# Reshaping a minibinder against NirD, swap by swap

The target is NirD, the small subunit of nitrite reductase, from Arthrobacter.

Target sequence: MTELILQRPATTRALWVGVCSLDDLEECWGEAALVGHEQIALFRLPERRVYAVGNIDPRTGAAVMARGIVGSRGASPTIASPLHKEVYDLSTGECLSGGEGLRAYPVRCIEGIIEVDVAA

Starting 64-residue minibinder: QSKIEEAIEILEEYGVDIWKEMIEVFKEGGLDESEEDLINIAVQSARWSGDPELLRRVRAVARR

The site centers on a NirD strand running from Ile69 to Arg73, with Trp29, Arg67, Lys85 and Val87 around it. The binder faces it with helices 2 and 3 and the loop between them.

Each round makes a few swaps in the template, meaning the best design so far, and is judged against it. However plausible they look, all structures and binding effects here are computed rather than measured.

## Round 1: L31I+D32N+R47G

With L31I+D32N+R47G, predicted affinity decreases sharply, and no reliable complex emerges. In the template, Leu31 rests on target Thr78 and Val87, Asp32 pairs backbones with target Ser72, and Arg47 lies against target Trp29. Glycine removes that last side chain and may loosen helix 3, but any of the swaps could be responsible.

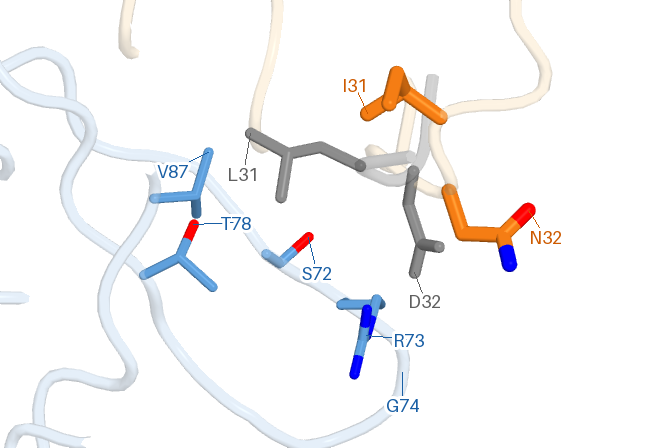
L31I and D32N, overlaid on the template's pose near target Ser72 and Val87, with old side chains gray, new ones orange and target residues blue. Only one of the repeated predictions is pictured each time, with dashes for its possible hydrogen bonds; some don't hold up in repeat predictions, and the text doesn't count them.

## Round 2: E21K+F26L+D37E

E21K+F26L+D37E is predicted to bind much worse, and its placement is uncertain. Binder Glu21 has no consistent partner beforehand, whereas Phe26 covers target Ile69 and Gly71, and Asp37 hydrogen-bonds to target Ser72. Leucine may cover the strand less well than a flat ring, and glutamate may overreach the serine.

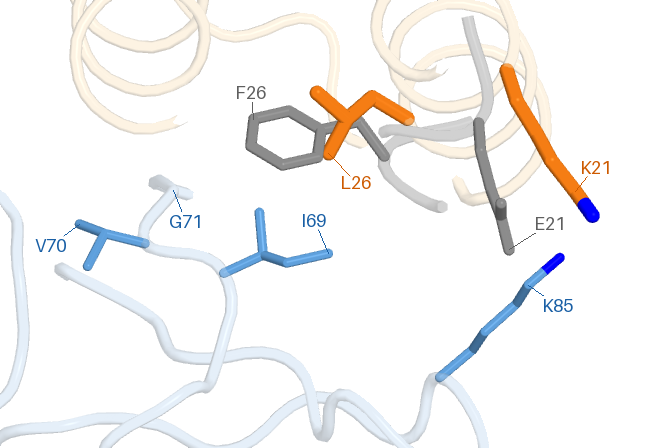
F26L and E21K on the template's pose, with target Ile69, Gly71 and Lys85.

## Round 3: M22V+R47F

M22V+R47F makes a far poorer predicted binder, with no dependable fit. The template sets Met22 against target Ile69 and Arg47 against target Trp29. Valine is shorter and less suited to a helix, and phenylalanine lacks arginine's flexibility, so either could hurt.

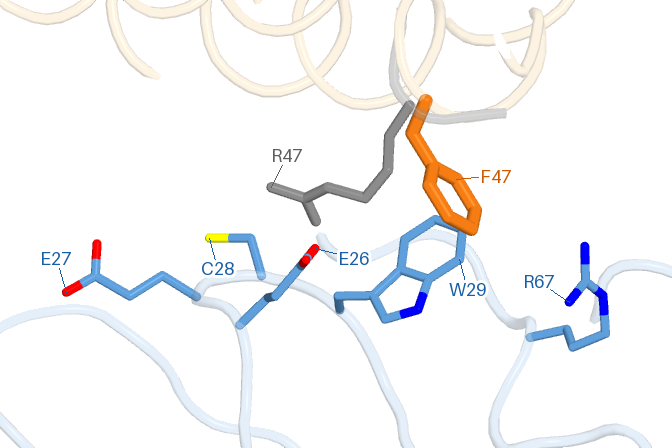
R47F on the template's pose, beside target Trp29 and Arg67.

## Round 4: F26L+D32E+D37E

By the model, F26L+D32E+D37E is much less likely to bind. All three binder positions normally meet the target's central strand, and the variant cannot be placed with confidence. Both acidic swaps preserve charge, which hints that shape and reach matter here.

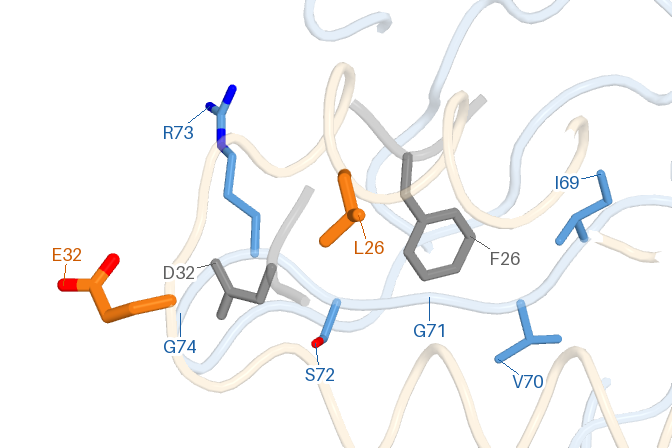
F26L and D32E on the template's pose, along target Ile69 to Gly74.

## Round 5: D32Y+D37N+Q44F

D32Y+D37N+Q44F is expected to be a much weaker binder. In the template, Gln44 touches target Ile69 and hydrogen-bonds to the backbone of target Val70, while both aspartates engage target Ser72. The new rings might crowd the strand, though there is no trustworthy complex to check.

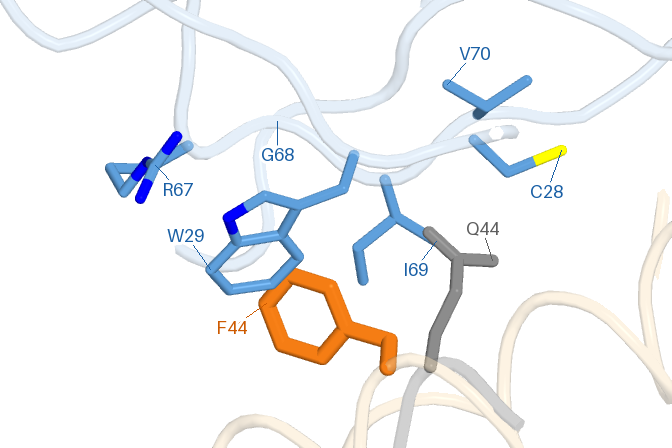
Q44F among target Trp29, Arg67, Ile69 and Val70.

## Round 6: E24K+D37V+R47A

Predicted affinity decreases with E24K+D37V+R47A. Binder Val37 trades the hydrogen bond to target Ser72 for contact with Gly71, Ala47 still reaches target Trp29, and position 24 remains without a regular partner. Among other gains and losses, binder Glu28 gives up its salt bridge to target Lys85. The lost polar contacts may outweigh what is gained.

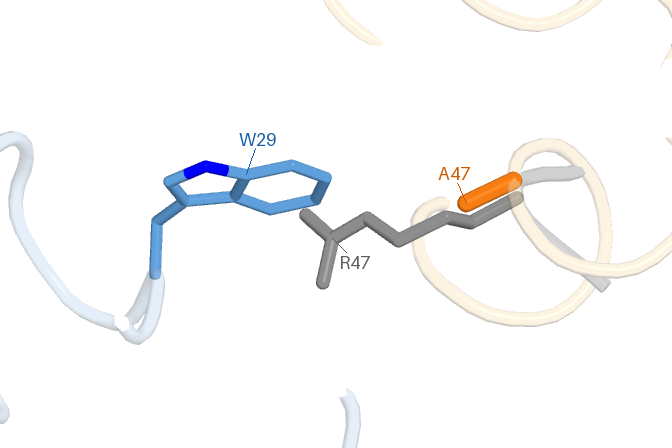
R47A beside target Trp29, with the old binder overlaid on the new pose.

## Round 7: D32Y+D37I

D32Y+D37I is predicted to bind far worse and finds no convincing position. Both binder aspartates that meet target Ser72 become larger and more hydrophobic, so this spot plausibly prefers compact polar residues.

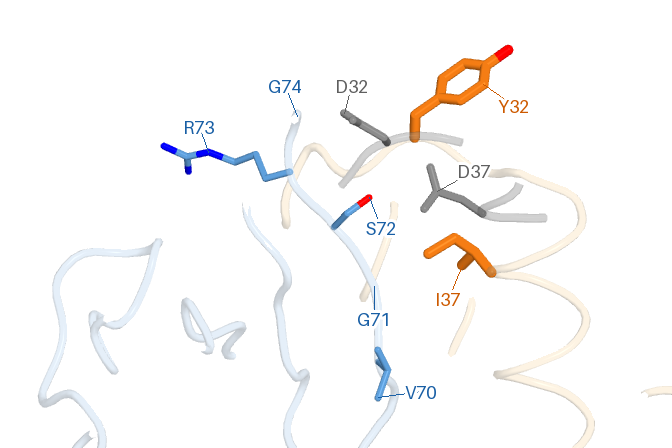
D32Y and D37I around target Gly71, Ser72 and Arg73.

## Round 8: G29H+E36R

With G29H+E36R, predicted affinity increases sharply. Binder Gly29 only grazes target Val87, whereas His29 lies against both Val87 and Leu96. Binder Arg36 reaches target Pro46, where glutamate had no lasting contact.

Elsewhere, binder Met22 meets target Lys85, Asp32 adds a hydrogen bond to target Ser72, and Val43 meets target Trp29, although binder Glu28 loses its salt bridge. Broader coverage probably helps, but the two swaps' shares cannot be separated. Both enter the template.

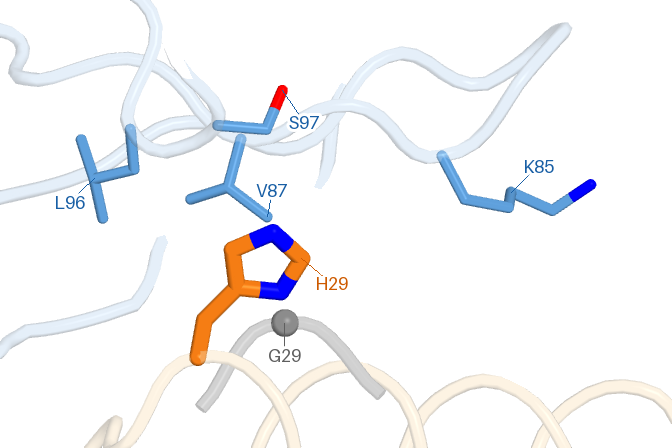
G29H next to target Val87 and Leu96.

## Round 9: Q44M+R47Y

Q44M+R47Y is a better predicted binder. Binder Gln44 touches only target Ile69 in this template, while Met44 also reaches Trp29 and Arg67. Binder Tyr47 keeps arginine's contact with target Trp29 and Arg67 but drops its hydrogen bonds to the Gly30 and Ala66 backbones, and binder His29 slips off target Leu96. A flexible nonpolar chain between target Trp29 and Ile69 may more than repay those losses. Both swaps are carried forward.

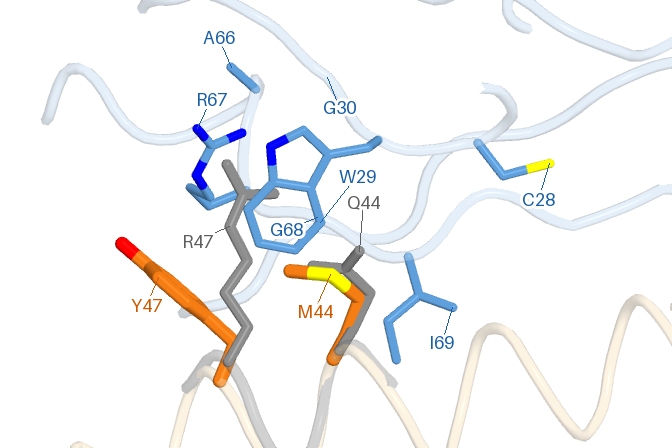
R47Y and Q44M with target Trp29, Arg67 and Ile69.

## Round 10: D37N+S45T+Y47R

D37N+S45T+Y47R is expected to be a stronger binder. Binder Asn37 keeps the hydrogen bond to target Ser72 and adds contact with Gly71, while Thr45 just brushes target Ile69. The restored Arg47 hydrogen-bonds to the backbone of target Ala66, despite the like charge of nearby Arg67. Binder Leu31 gains target Ser72, and Met44 leaves target Arg67.

A closer fit to the strand and the regained backbone bond could each contribute. All three swaps join the template.

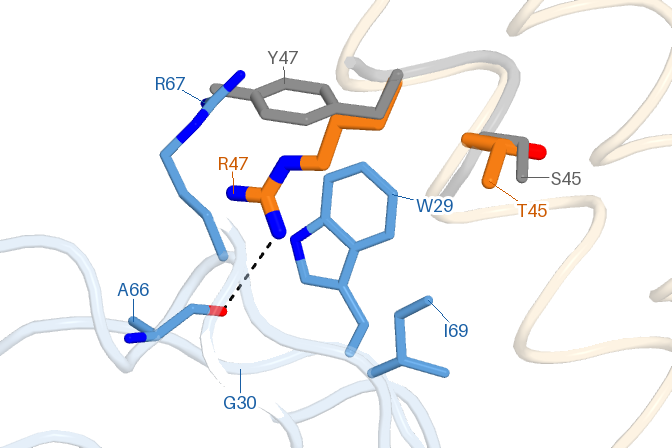
Y47R and S45T near target Trp29, Ala66, Arg67 and Ile69.

## Round 11: N37D+M44Q

N37D+M44Q is predicted to bind worse. Binder Asp37 retains asparagine's contacts and even adds a bond to the backbone of target Ser72. However, Gln44 loses methionine's contact with target Trp29, and binder Asp32 leaves target Arg73. Reduced packing is a likely cause, though the added charge may also count.

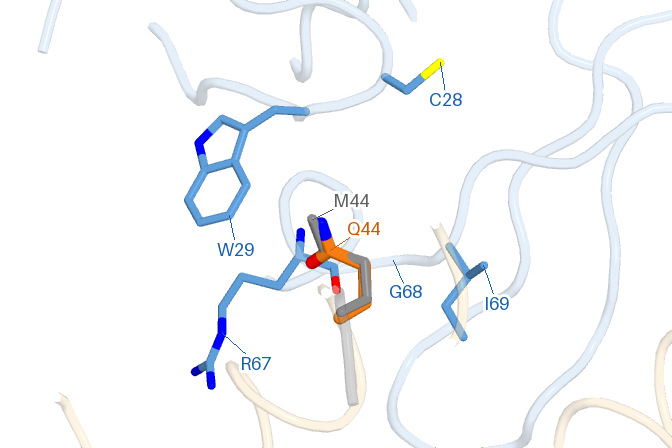
M44Q with target Trp29 and Ile69.

## Round 12: R47Y+R59W+R63E

R47Y+R59W+R63E is far less likely to bind, by the model, and has no clear bound arrangement. In the template, Arg59 and Arg63 on helix 4 form salt bridges with target Glu26. The swaps remove both positive charges and introduce a negative one. Since Tyr47 is tolerated in round 9, suspicion falls mainly on helix 4.

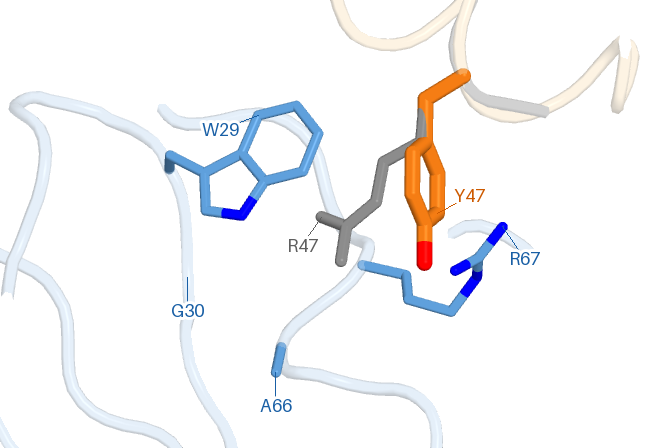
R47Y on the template's pose, near target Trp29, Ala66 and Arg67.

## Round 13: H29V+D32T+R63N

Predicted affinity decreases greatly with H29V+D32T+R63N. Binder Val29 keeps target Val87 but misses Leu96, Thr32 loses aspartate's hold on target Ser72 to Gly74, and Asn63 forfeits the salt bridge to target Glu26. Binder Phe26 and Asn40 also lose contacts, so the damage appears to be spread across the interface.

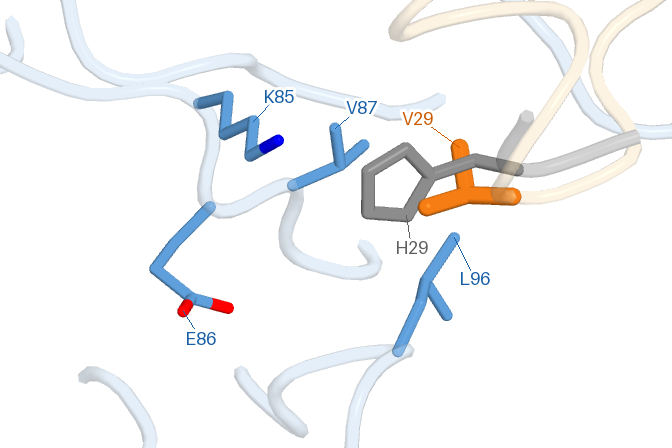
H29V beside target Val87 and Leu96.

## Round 14: H29L+M44K

H29L+M44K gives a much poorer predicted binder, without a credible complex. Lysine brings a charge to where binder Met44 sits between target Trp29 and Ile69, close to the positive Arg67, which is probably costly. Leucine may also fit target Val87 and Leu96 less well than histidine's ring.

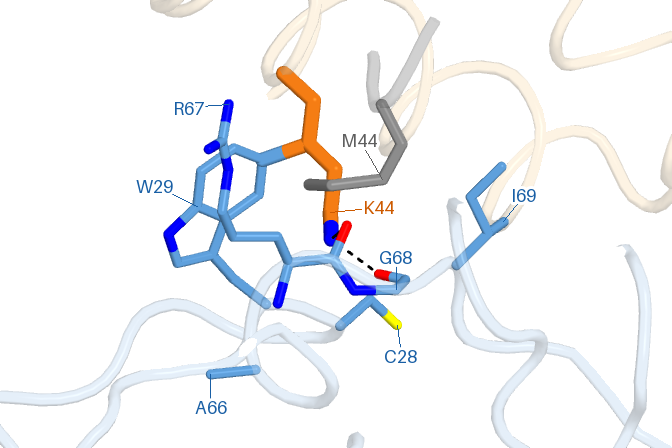
M44K among target Trp29, Arg67 and Ile69.

## Round 15: I10L+H29G+M44Q

I10L+H29G+M44Q is expected to be a far weaker binder, and its position is unresolved. Binder Ile10, in helix 1, has no regular target contact. Glycine removes the ring covering target Val87 and Leu96, which may compound the loss of methionine next to target Trp29.

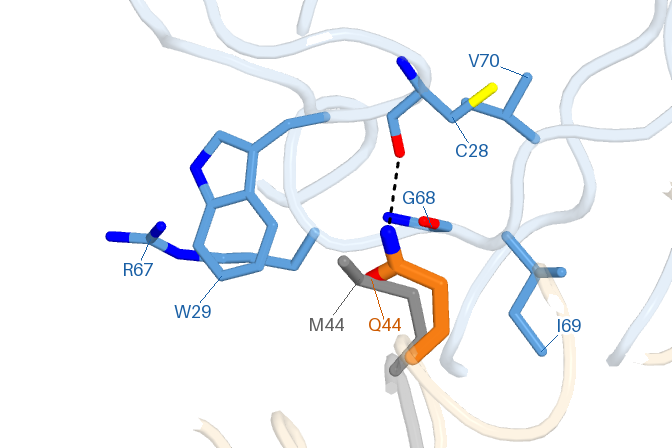
M44Q near target Trp29, Ile69 and Val70.

## Round 16: F26W+L31N+M44N

The model finds F26W+L31N+M44N much less likely to bind and cannot place it reliably. Short polar asparagines replace binder Leu31, on target Val87, and Met44, on target Trp29 and Ile69. That presumably sacrifices nonpolar packing, while tryptophan may be too large over target Gly71.

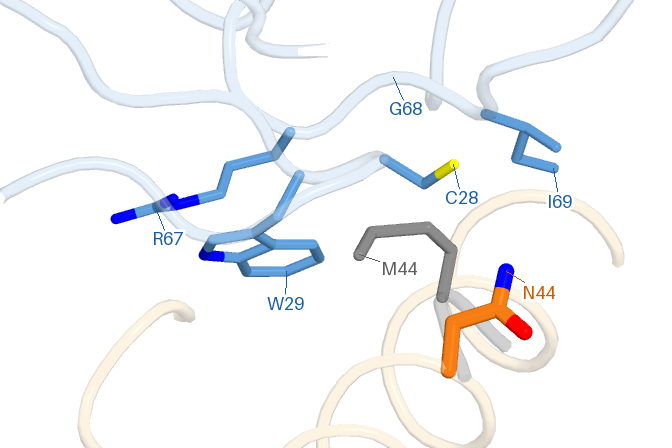
M44N with target Trp29, Arg67 and Ile69.

## Round 17: R47W+W48Q

With R47W+W48Q, the design is predicted to bind much worse. Binder Trp47 touches only target Arg67, losing Trp29 and the bond to Ala66. The template's Trp48 hydrogen-bonds to the backbone of target Arg67 and covers Ile69 and Pro82, whereas Gln48 merely skims Pro82. A tryptophan one position earlier seems to be no substitute.

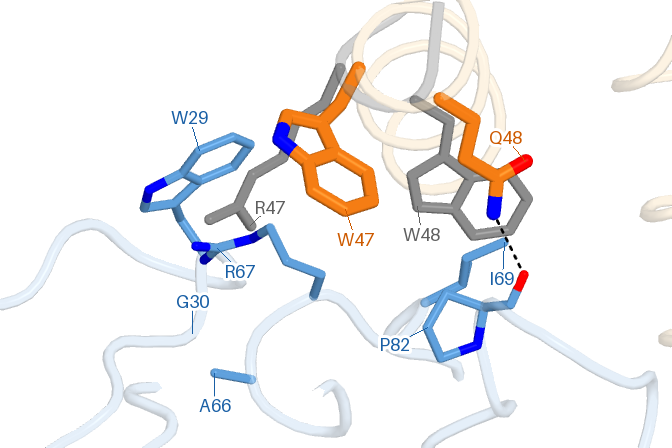
R47W and W48Q with target Trp29, Arg67, Ile69 and Pro82.

## Round 18: F26L+L31F

F26L+L31F brings a large decrease in predicted affinity, with no well-defined complex. Exchanging these binder residues preserves composition but moves the ring from target Ile69 and Gly71 into the binder's loop. Where the bulk sits appears to matter more than its total.

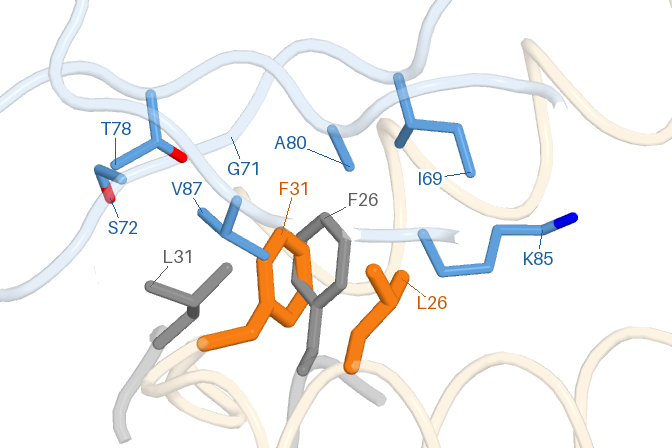
L31F and F26L on the template's pose, near target Ile69, Gly71 and Val87.

## Round 19: L31F+R36Q

L31F+R36Q is a far poorer predicted binder. Binder Phe31 keeps leucine's contacts and adds target Gly71 and Thr78, but its neighbor Asp32 loses its hydrogen bonds to target Ser72 and its contact with Arg73. Binder Gln36 leaves target Pro46 and only grazes Cys28. The larger ring may pry the loop off the strand, so always check a swap's neighbors too.

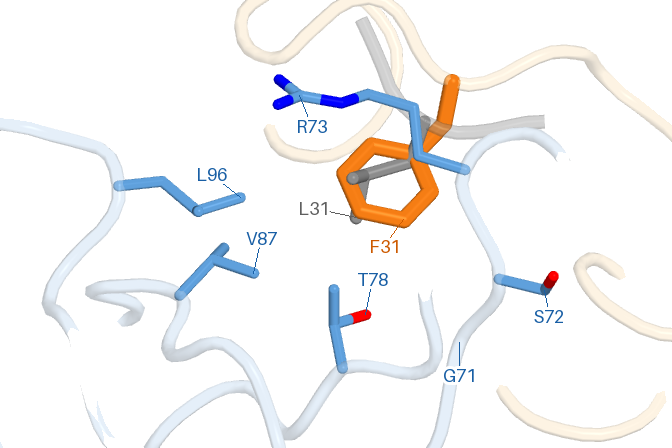
L31F among target Gly71, Ser72, Arg73, Thr78 and Val87.

## The resulting design

The best design is the template from round 10, which is predicted to bind far better than the start. It carries G29H+E36R+D37N+Q44M+S45T, with position 47 back at arginine.

Final sequence: QSKIEEAIEILEEYGVDIWKEMIEVFKEHGLDESERNLINIAVMTARWSGDPELLRRVRAVARR

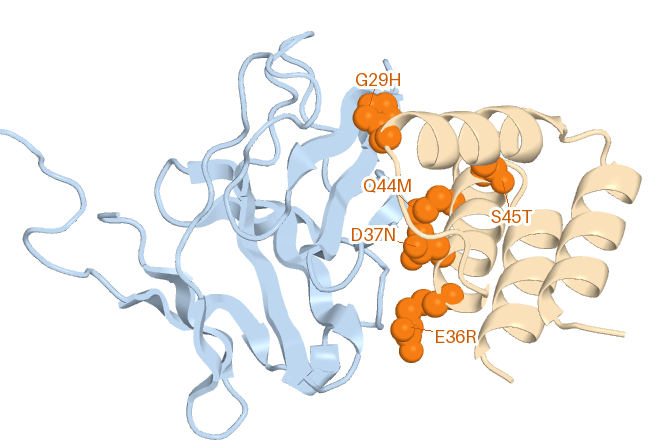
The whole complex, with NirD pale blue, the binder pale orange and side chains that differ from the start as orange spheres.

## What NirD wants from a binder

The predictions favor a nonpolar cover over target Ile69, supplied by binder Met22, Phe26, Ile41, Met44 and Trp48. At position 44, flexible methionine also reaches target Trp29, and every variant that replaces it with a polar or charged residue is predicted to bind worse.

Along the target strand, they favor compact polar residues: binder Asp32 and Asn37 hydrogen-bond to target Ser72, with the modestly sized Leu31 alongside. Around the edges, they favor side chains with enough reach, such as binder His29 on target Val87 and Leu96, and Arg36 on target Pro46. Binder position 47 accepts arginine or tyrosine against target Trp29, with arginine adding a backbone bond. The binder's positive Arg59 and Arg63 complement target Glu26.

The predictions argue against enlarging binder positions 31 and 32, replacing the rings at 26, 29 and 48, or removing the positive charges facing target Glu26. Because every round combines swaps, each of these preferences is an inference from the overall pattern.